The starting design was a 75-residue minibinder against the flagellar protein FliJ from Pseudomonadota. Its two helices, joined by an aspartate-rich loop, lay mainly along a helix near the target's N-terminus. All structures and binding outcomes here came from computational prediction, and none was measured experimentally.

Target sequence: MASQTKKLGRIADVFHDLETVERVRVSDLTQEIASLRAAQDDIFRSLESPSPVNGLFTALLSSRVGRLERRIQQLSREHEIALKRYAEAAARGRSADRLLAEAKGEEARKREQAELEALLEFQEAVGAQGRGKSPRPS

Starting design: MRRFRRFSRASQSIYNLLYSFEDQVLSLLFSDDDDDDDDDGMTRLQLSAYKRARFFTRLYVRVAAAAADDDDRRR

Computed backbone of the complex, before any changes:
């Protein structure tokens, strides 16, 4: 029916939009994690320098590395979740697209059948008008 | 050293909102629709869920794109 086709189209729209949201989310998380690791690597290089670093600065840099690592681990968990949601939305979008195509094909077949039935009714009316019986080859 | 900006707080808030509603939205979209007074075979709740999903997903993408443009201009 036409209403089912429109419903399926709306469902497909939602899944395609969610797929885009998750794609953007994954990209943003990837970039943020890379930025935090670069900052962490800079601190590691400062801590490994042979030049003197007093104990206060060493403690501050070590604390910052720890905070960065906790943040990276949090974002990595969110990144895994977003990847899963991306795959799910993409798969559901493909399934909705297939169902929509099937519904459109069914509507096209019903339209064709209705046109054939109208043609046959016209032929019978013309035959009944012309003869009192409608003789048809069978 | 070049650095990308952190997540926009606005985009993170919108994403968290989408996350909290996602299961509810999907459940409503796939629920039975036997008593259908609404447009095109959807109940009033399903249509509301659809409109909300379209609004927030598009808002999220727009806000995320604006944050990326702001970072580019500051380089």
């Amino acid at each position: 029916m036409a209403s089912q086709t429109k419903k399926l189209g709306r469902i497909a729209d939602v899944f395609h939009d969610l797929e885009t949201v998750e794609r953007v989310r994954v990209s943003d998380l990837t970039q943020e994690i890379a930025s935090l690791r670069a900052a962490q690597d800079d601190i590691f290089r400062s801590l490994e320098s042979p030049s003197p670093v007093n104990g206060l600065f060493t403690a501050l840099l070590s604390s910052r590395v720890g905070r960065l690592e906790r943040r990276i681990q949090q974002l990595s968990r969110e990144h895994e979740i977003a990847l899963k949601r991306y795959a799910e939305a993409a798969a559901r979008g493909r399934s909705a697209d297939r169902l929509l195509a099937e519904a459109k094909g069914e509507e096209a077949r019903k339209r064709e059948q209705a046109e054939l039935e109208a043609l046959l009714e016209f032929q019978e009316a013309v035959g009944a008008q012309g003869r009192g019986k409608s003789p048809r080859p069978s | 050293m070049r650095r990308f900006r952190r997540f926009s707080r606005a985009s993170q808030s919108i994403y968290n909102l989408l996350y909290s509603f996602e299961d509810q939205v999907l459940s409503l979209l796939f629920s039975d629709d036997d008593d259908d007074d609404d447009d095109d075979g959807m109940t009033r709740l399903q249509l509301s869920a659809y409109k909300r999903a379209r609004f927030f997903t598009r808002l999220y993408v727009r806000v995320a794109a604006a944050a990326a443009d702001d970072d580019d201009r500051r380089r």

On the binder's first helix, Tyr15 rested against target Val21, Glu22 and Arg25, while binder Tyr19 hydrogen-bonded to target Arg85. The loop approached target Lys6, Lys7 and Arg10, and the second helix ran from target Arg10 to Val24. A script chose mutations in the binder, and each mutant was compared with the baseline, the best design up to that point.

Q46E+A64V changed two second-helix residues: Gln46 grazed target Lys7, and Ala64 grazed target Val24 and Asp28. The mutant underperformed in silico. Glu46 remained marginal and Val64 settled against target Val24, but the binder moved and its Thr57 lost a hydrogen bond to target Asp17, which may have outweighed the added packing.

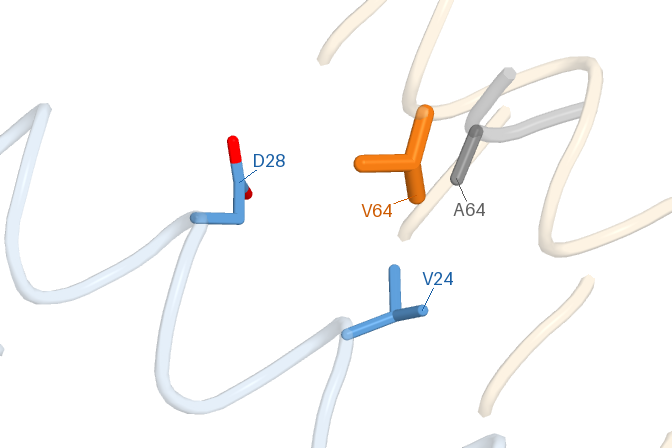
A64V near target Val24 and Asp28, with the old side chain gray, the new one orange and target residues blue. Each close-up shows one of several predicted models, with close polar atoms joined by dashes; the description keeps to bonds found in a majority of the models.

F4E+Q46Y replaced Phe4, a first-helix residue with no consistent target contact, and again altered Gln46 beside target Lys7. The pair was predicted to impair binding. No reliable bound arrangement emerged, so contacts could not explain the result.

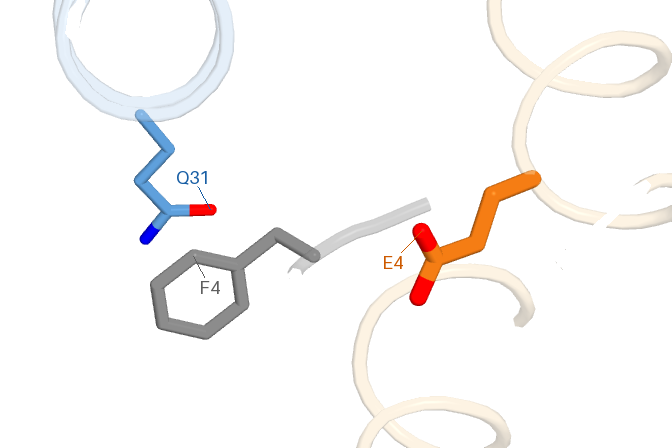
F4E near target Gln31, with the mutant overlaid on the earlier design's pose.

T57V altered a second-helix threonine that hydrogen-bonded to target Asp17 and lay against Asp17 and Val21. It underperformed in silico. Valine, similar in shape but lacking a hydroxyl, kept the packing and lost the hydrogen bond, the likely cause. Binder Ala53 also left target Val14, and new contacts from binder Leu26 and Phe30 did not compensate.

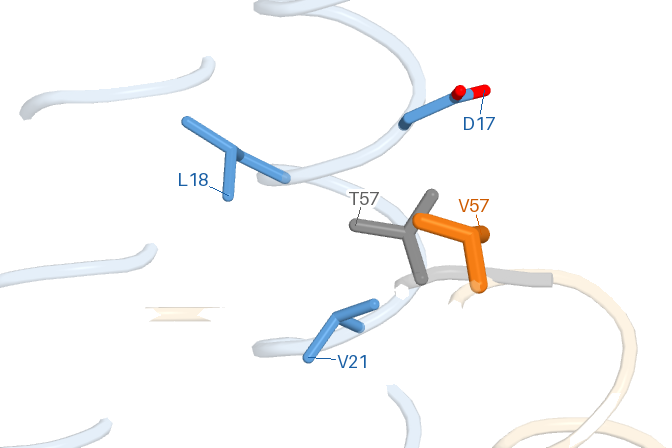
T57V beside target Asp17, Leu18 and Val21.

S8R+S11A replaced two first-helix serines, neither in regular contact with the target. This mutant outperformed the starting design in silico and became the baseline. Arg8 just reached target Glu32, Ala11 stayed clear, and binder Arg54 gained contact with target Val14. Charge attraction or alanine's preference for helices could have helped, but the mutations were not tested separately.

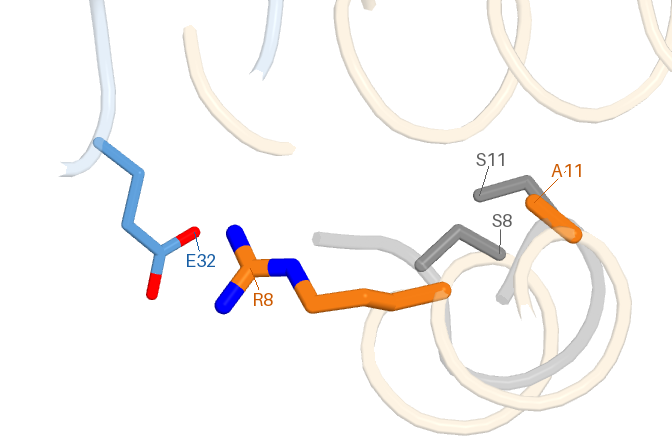
S8R+S11A with target Glu32.

Y15W+L26F enlarged two first-helix residues. Tyr15 contacted target Val21, Glu22 and Arg25 and hydrogen-bonded to Glu22 and Arg85, while Leu26 touched target Phe15. Binding was predicted to weaken. Trp15 kept the bond to target Glu22 and reached Ile81 and Ala82, but gave up Val21 and Arg85; Phe26 added target Arg92. Losing tyrosine's bridge between two target helices may have mattered more than the new contacts.

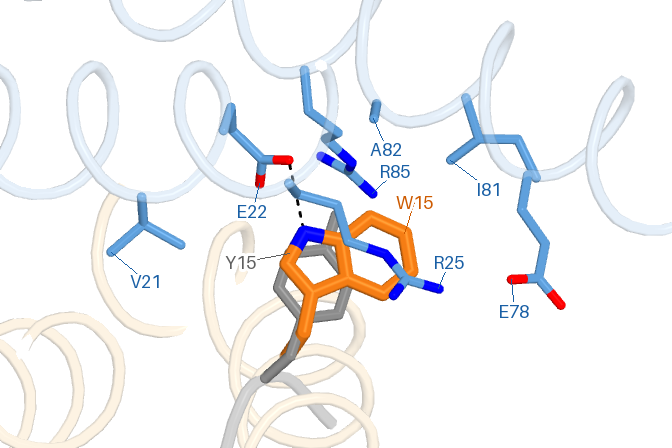
Y15W among target Val21, Glu22, Arg25, Ile81, Ala82 and Arg85.

T57V was then tested on the updated baseline, where the threonine touched target Leu18 as well as Asp17 and Val21. It was predicted to impair binding. Val57 lacked the hydrogen bond and the Leu18 contact, and binder Ala53 and Arg54 parted from target Val14, suggesting that the hydroxyl helped seat this stretch of helix.

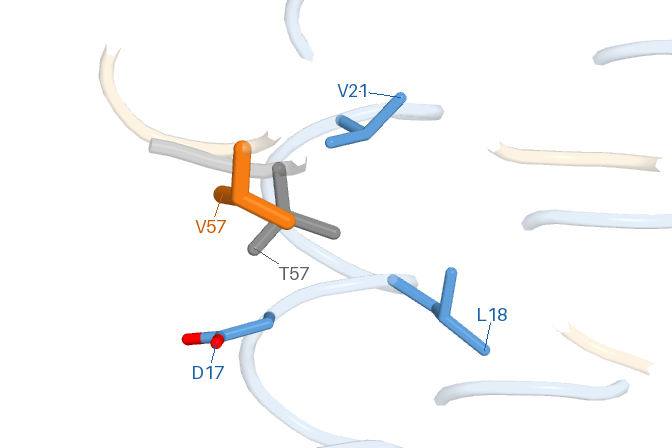
T57V on the updated baseline, with target Asp17, Leu18 and Val21.

F55R+Y60F changed Phe55, which had no lasting target contact, and Tyr60, which lay on target Val21 and Val24, both in the second helix. The mutant underperformed by a wide margin in silico. Phe60 still covered those valines and Arg55 made no contact. However, binder Thr57 lost its bond to target Asp17, binder Arg54 left target Val14, and a salt bridge from binder Glu22 to target Arg92 disappeared. The damage appeared indirect and could not be assigned to either mutation.

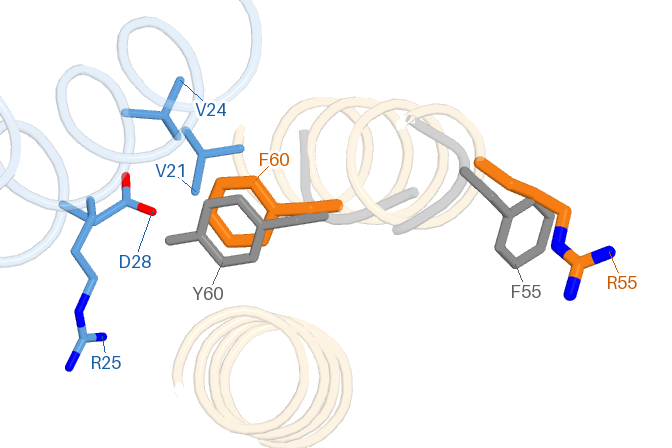
F55R+Y60F with target Val21, Val24, Arg25 and Asp28.

D39S+D40Q removed two loop charges. Asp39 was free of the target, whereas Asp40 formed salt bridges with target Lys6 and Arg10. Predicted binding was essentially unchanged, and the baseline stayed. Ser39 made no contact and Gln40 only brushed target Arg10, so these bridges probably contributed little, as is common for exposed charges on flexible loops.

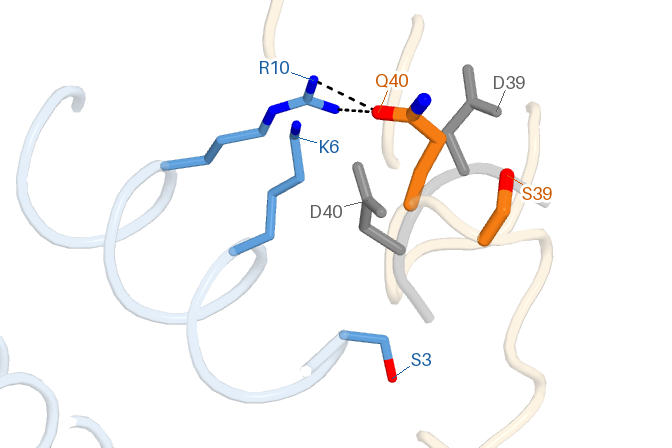
D39S+D40Q near target Ser3, Lys6 and Arg10.

D34W replaced another loop aspartate without a persistent partner. It performed about as well as the baseline in silico and was not retained. Trp34 leaned on target Lys7, a peripheral contact that apparently added little.

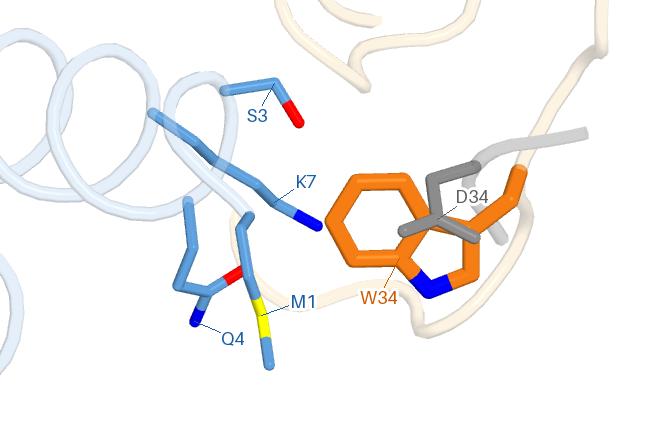
D34W near target Met1, Ser3, Gln4 and Lys7.

V25A+Q46Y shrank first-helix Val25, which did not engage the target, and enlarged Gln46 at the edge of target Lys7. The combination was predicted to impair binding severely. Ala25 stayed clear and Tyr46 met target Arg10, but the binder was repositioned. Its Asp40 and Glu22 lost their salt bridges, and that glutamate came close to the like-charged target Asp17. The bulkier ring or weakened packing within the binder could have driven the move.

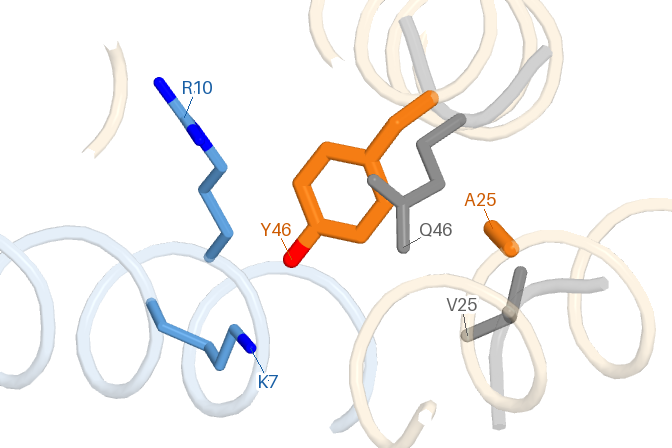
V25A+Q46Y with target Lys7 and Arg10, the old binder overlaid on the new pose.

S31W+R54H changed loop Ser31, whose backbone hydrogen-bonded to target Lys7, and second-helix Arg54, which touched target Val14 and formed salt bridges with Asp13 and Asp17. In silico, the mutant greatly underperformed. Trp31 had no partner, His54 made only a hydrogen bond to target Asp17, and binder Met42, Ala53 and Thr57 lost interactions. Histidine, shorter and mostly neutral, probably could not serve the acidic pair, although Trp31 may have shared responsibility.

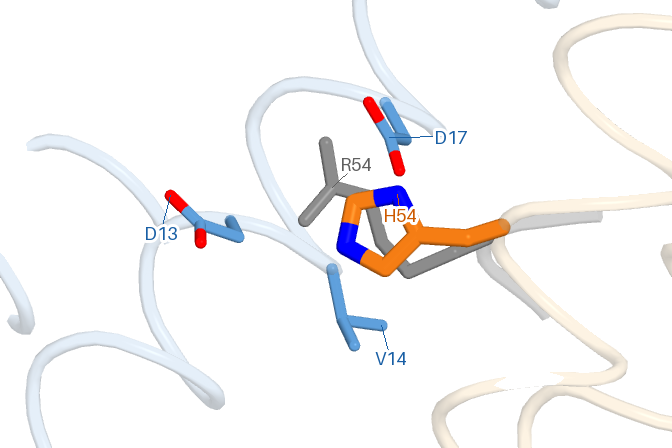
R54H beside target Asp13, Val14 and Asp17.

L28R+M42I replaced Leu28, away from the interface on the first helix, and loop Met42, which lay along target Lys7 and Arg10. A large loss of binding was predicted. Arg28 made no contact, Ile42 kept only target Arg10, and the second helix loosened from target Val14 and Leu18. Either isoleucine's shorter reach or a new charge disturbing the binder's fold could have been responsible.

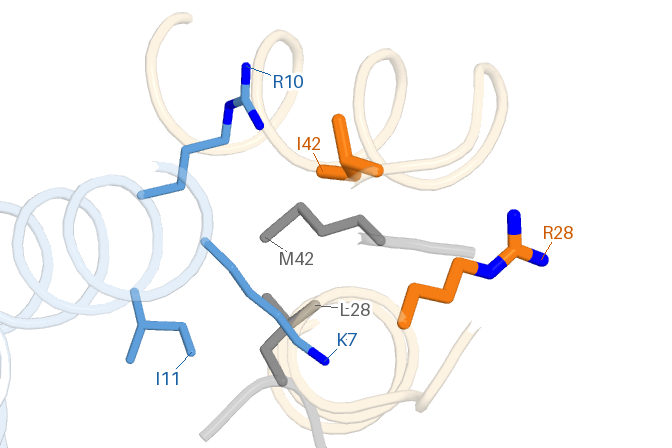
L28R+M42I with target Lys7, Arg10 and Ile11.

R54A, on its own, truncated the arginine spanning target Asp13, Val14 and Asp17. It underperformed in silico. Ala54 scarcely reached target Asp17, binder Thr57 lost its hydrogen bond, and binder Asp71 drew near the like-charged target Glu32. As with histidine, losing the arginine also cost the threonine's bond, suggesting that the two residues worked together.

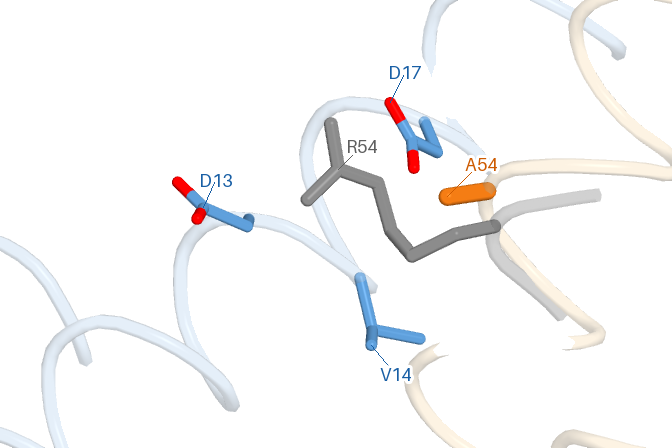
R54A beside target Asp13, Val14 and Asp17.

S13R+D70I changed one residue in each helix, neither of which held a target contact. The pair was predicted to improve binding and was carried forward. Neither new side chain engaged the target, and binder Glu22 actually lost its salt bridge to target Arg92. The contacts did not explain the gain.

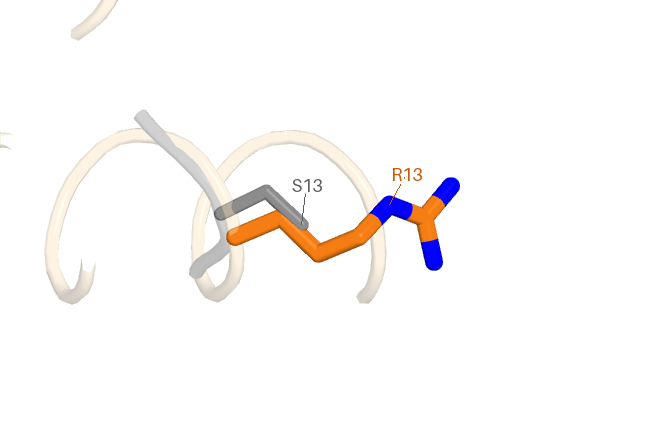
S13R, with no target residue close enough to be drawn.

E22L replaced that first-helix glutamate, which now only skimmed target Leu18. The mutant outperformed the baseline in silico and took its place. Leu22 nestled against target Leu18, although the binder's own Leu18 let go of target Val21. A hydrophobic side chain probably suited this nonpolar spot better than an unpaired charge.

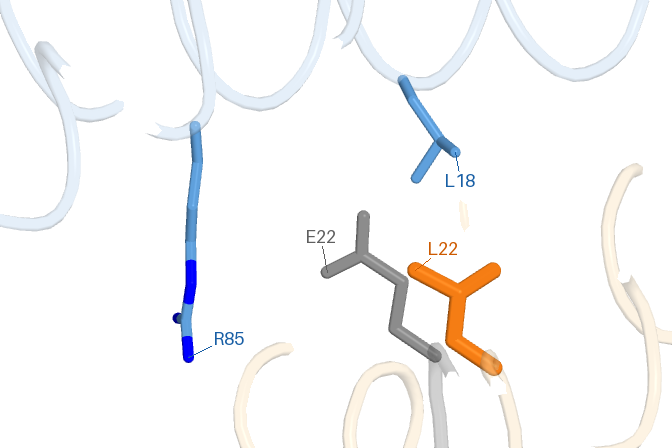
E22L with target Leu18 and Arg85.

D33S+T57V combined a change at loop Asp33, which had no regular partner, with another at Thr57, still bonded to target Asp17 and touching Leu18 and Val21. The mutant was predicted to impair binding. Ser33 grazed target Lys7, while Val57 again lacked the hydrogen bond and the second helix withdrew from target Val14. The resemblance to T57V alone pointed to the missing hydroxyl.

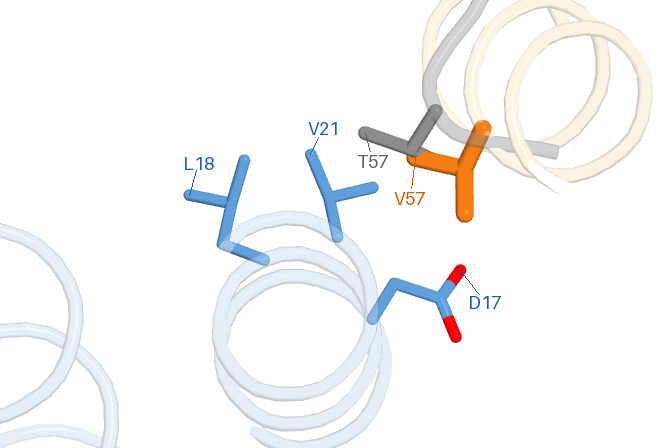
T57V from the D33S+T57V mutant, with target Asp17, Leu18 and Val21.

D37V+A68N altered loop Asp37 and second-helix Ala68, both out of contact with the target. Predicted binding hardly changed, and the mutations were dropped. Val37 remained free and Asn68 hydrogen-bonded to target Asp28, while binder Leu47 left target Arg10. The gain and loss may have offset each other.

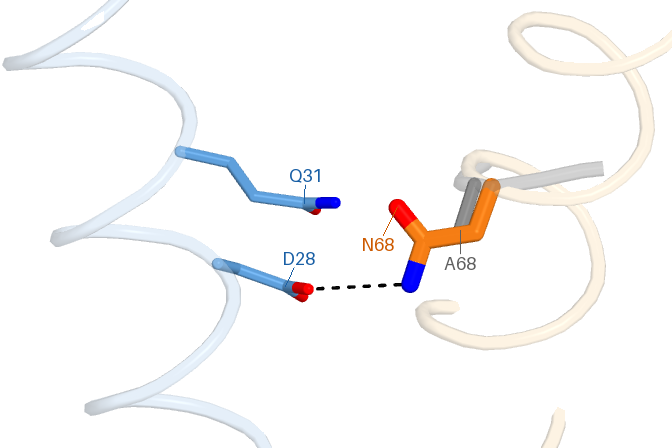
A68N near target Asp28 and Gln31.

The best design overall carried S8R+S11A+S13R+E22L+D70I. It far outperformed the starting design in silico, and its interface was predicted with confidence.

Final design: MRRFRRFRRAAQRIYNLLYSFLDQVLSLLFSDDDDDDDDDGMTRLQLSAYKRARFFTRLYVRVAAAAADIDDRRR

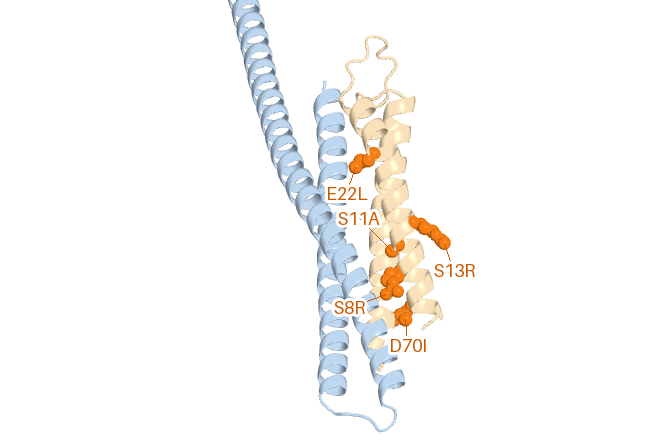
The final complex, with the target pale blue, the binder pale orange and side chains that differ from the start as orange spheres.

Overall, the predictions favored a binder that covered the target's nonpolar strip of Ile11, Val14, Phe15, Leu18, Val21 and Val24. Binder Leu22, Leu26, Phe30, Tyr50, Ala53, Tyr60 and Val61 supplied this cover, with the clearest evidence for leucine over glutamate at position 22. Beside the strip, target Asp13 and Asp17 were best met by a long, positive side chain at binder position 54 and a small hydroxyl-bearing one at 57, joined in the final model by binder Arg58. Binder Tyr15 linked target Glu22 and Arg85, and binder Arg8 paired with target Glu32, though neither was tested alone.

The predictions disfavored shortening binder Arg54 or removing the Thr57 hydroxyl. Less conclusively, because they came in pairs, they also disfavored Trp15, Ile42, Tyr46 and Phe60 in the binder. Adding contacts at the periphery brought no predicted benefit by itself, and the loop aspartates were largely replaceable.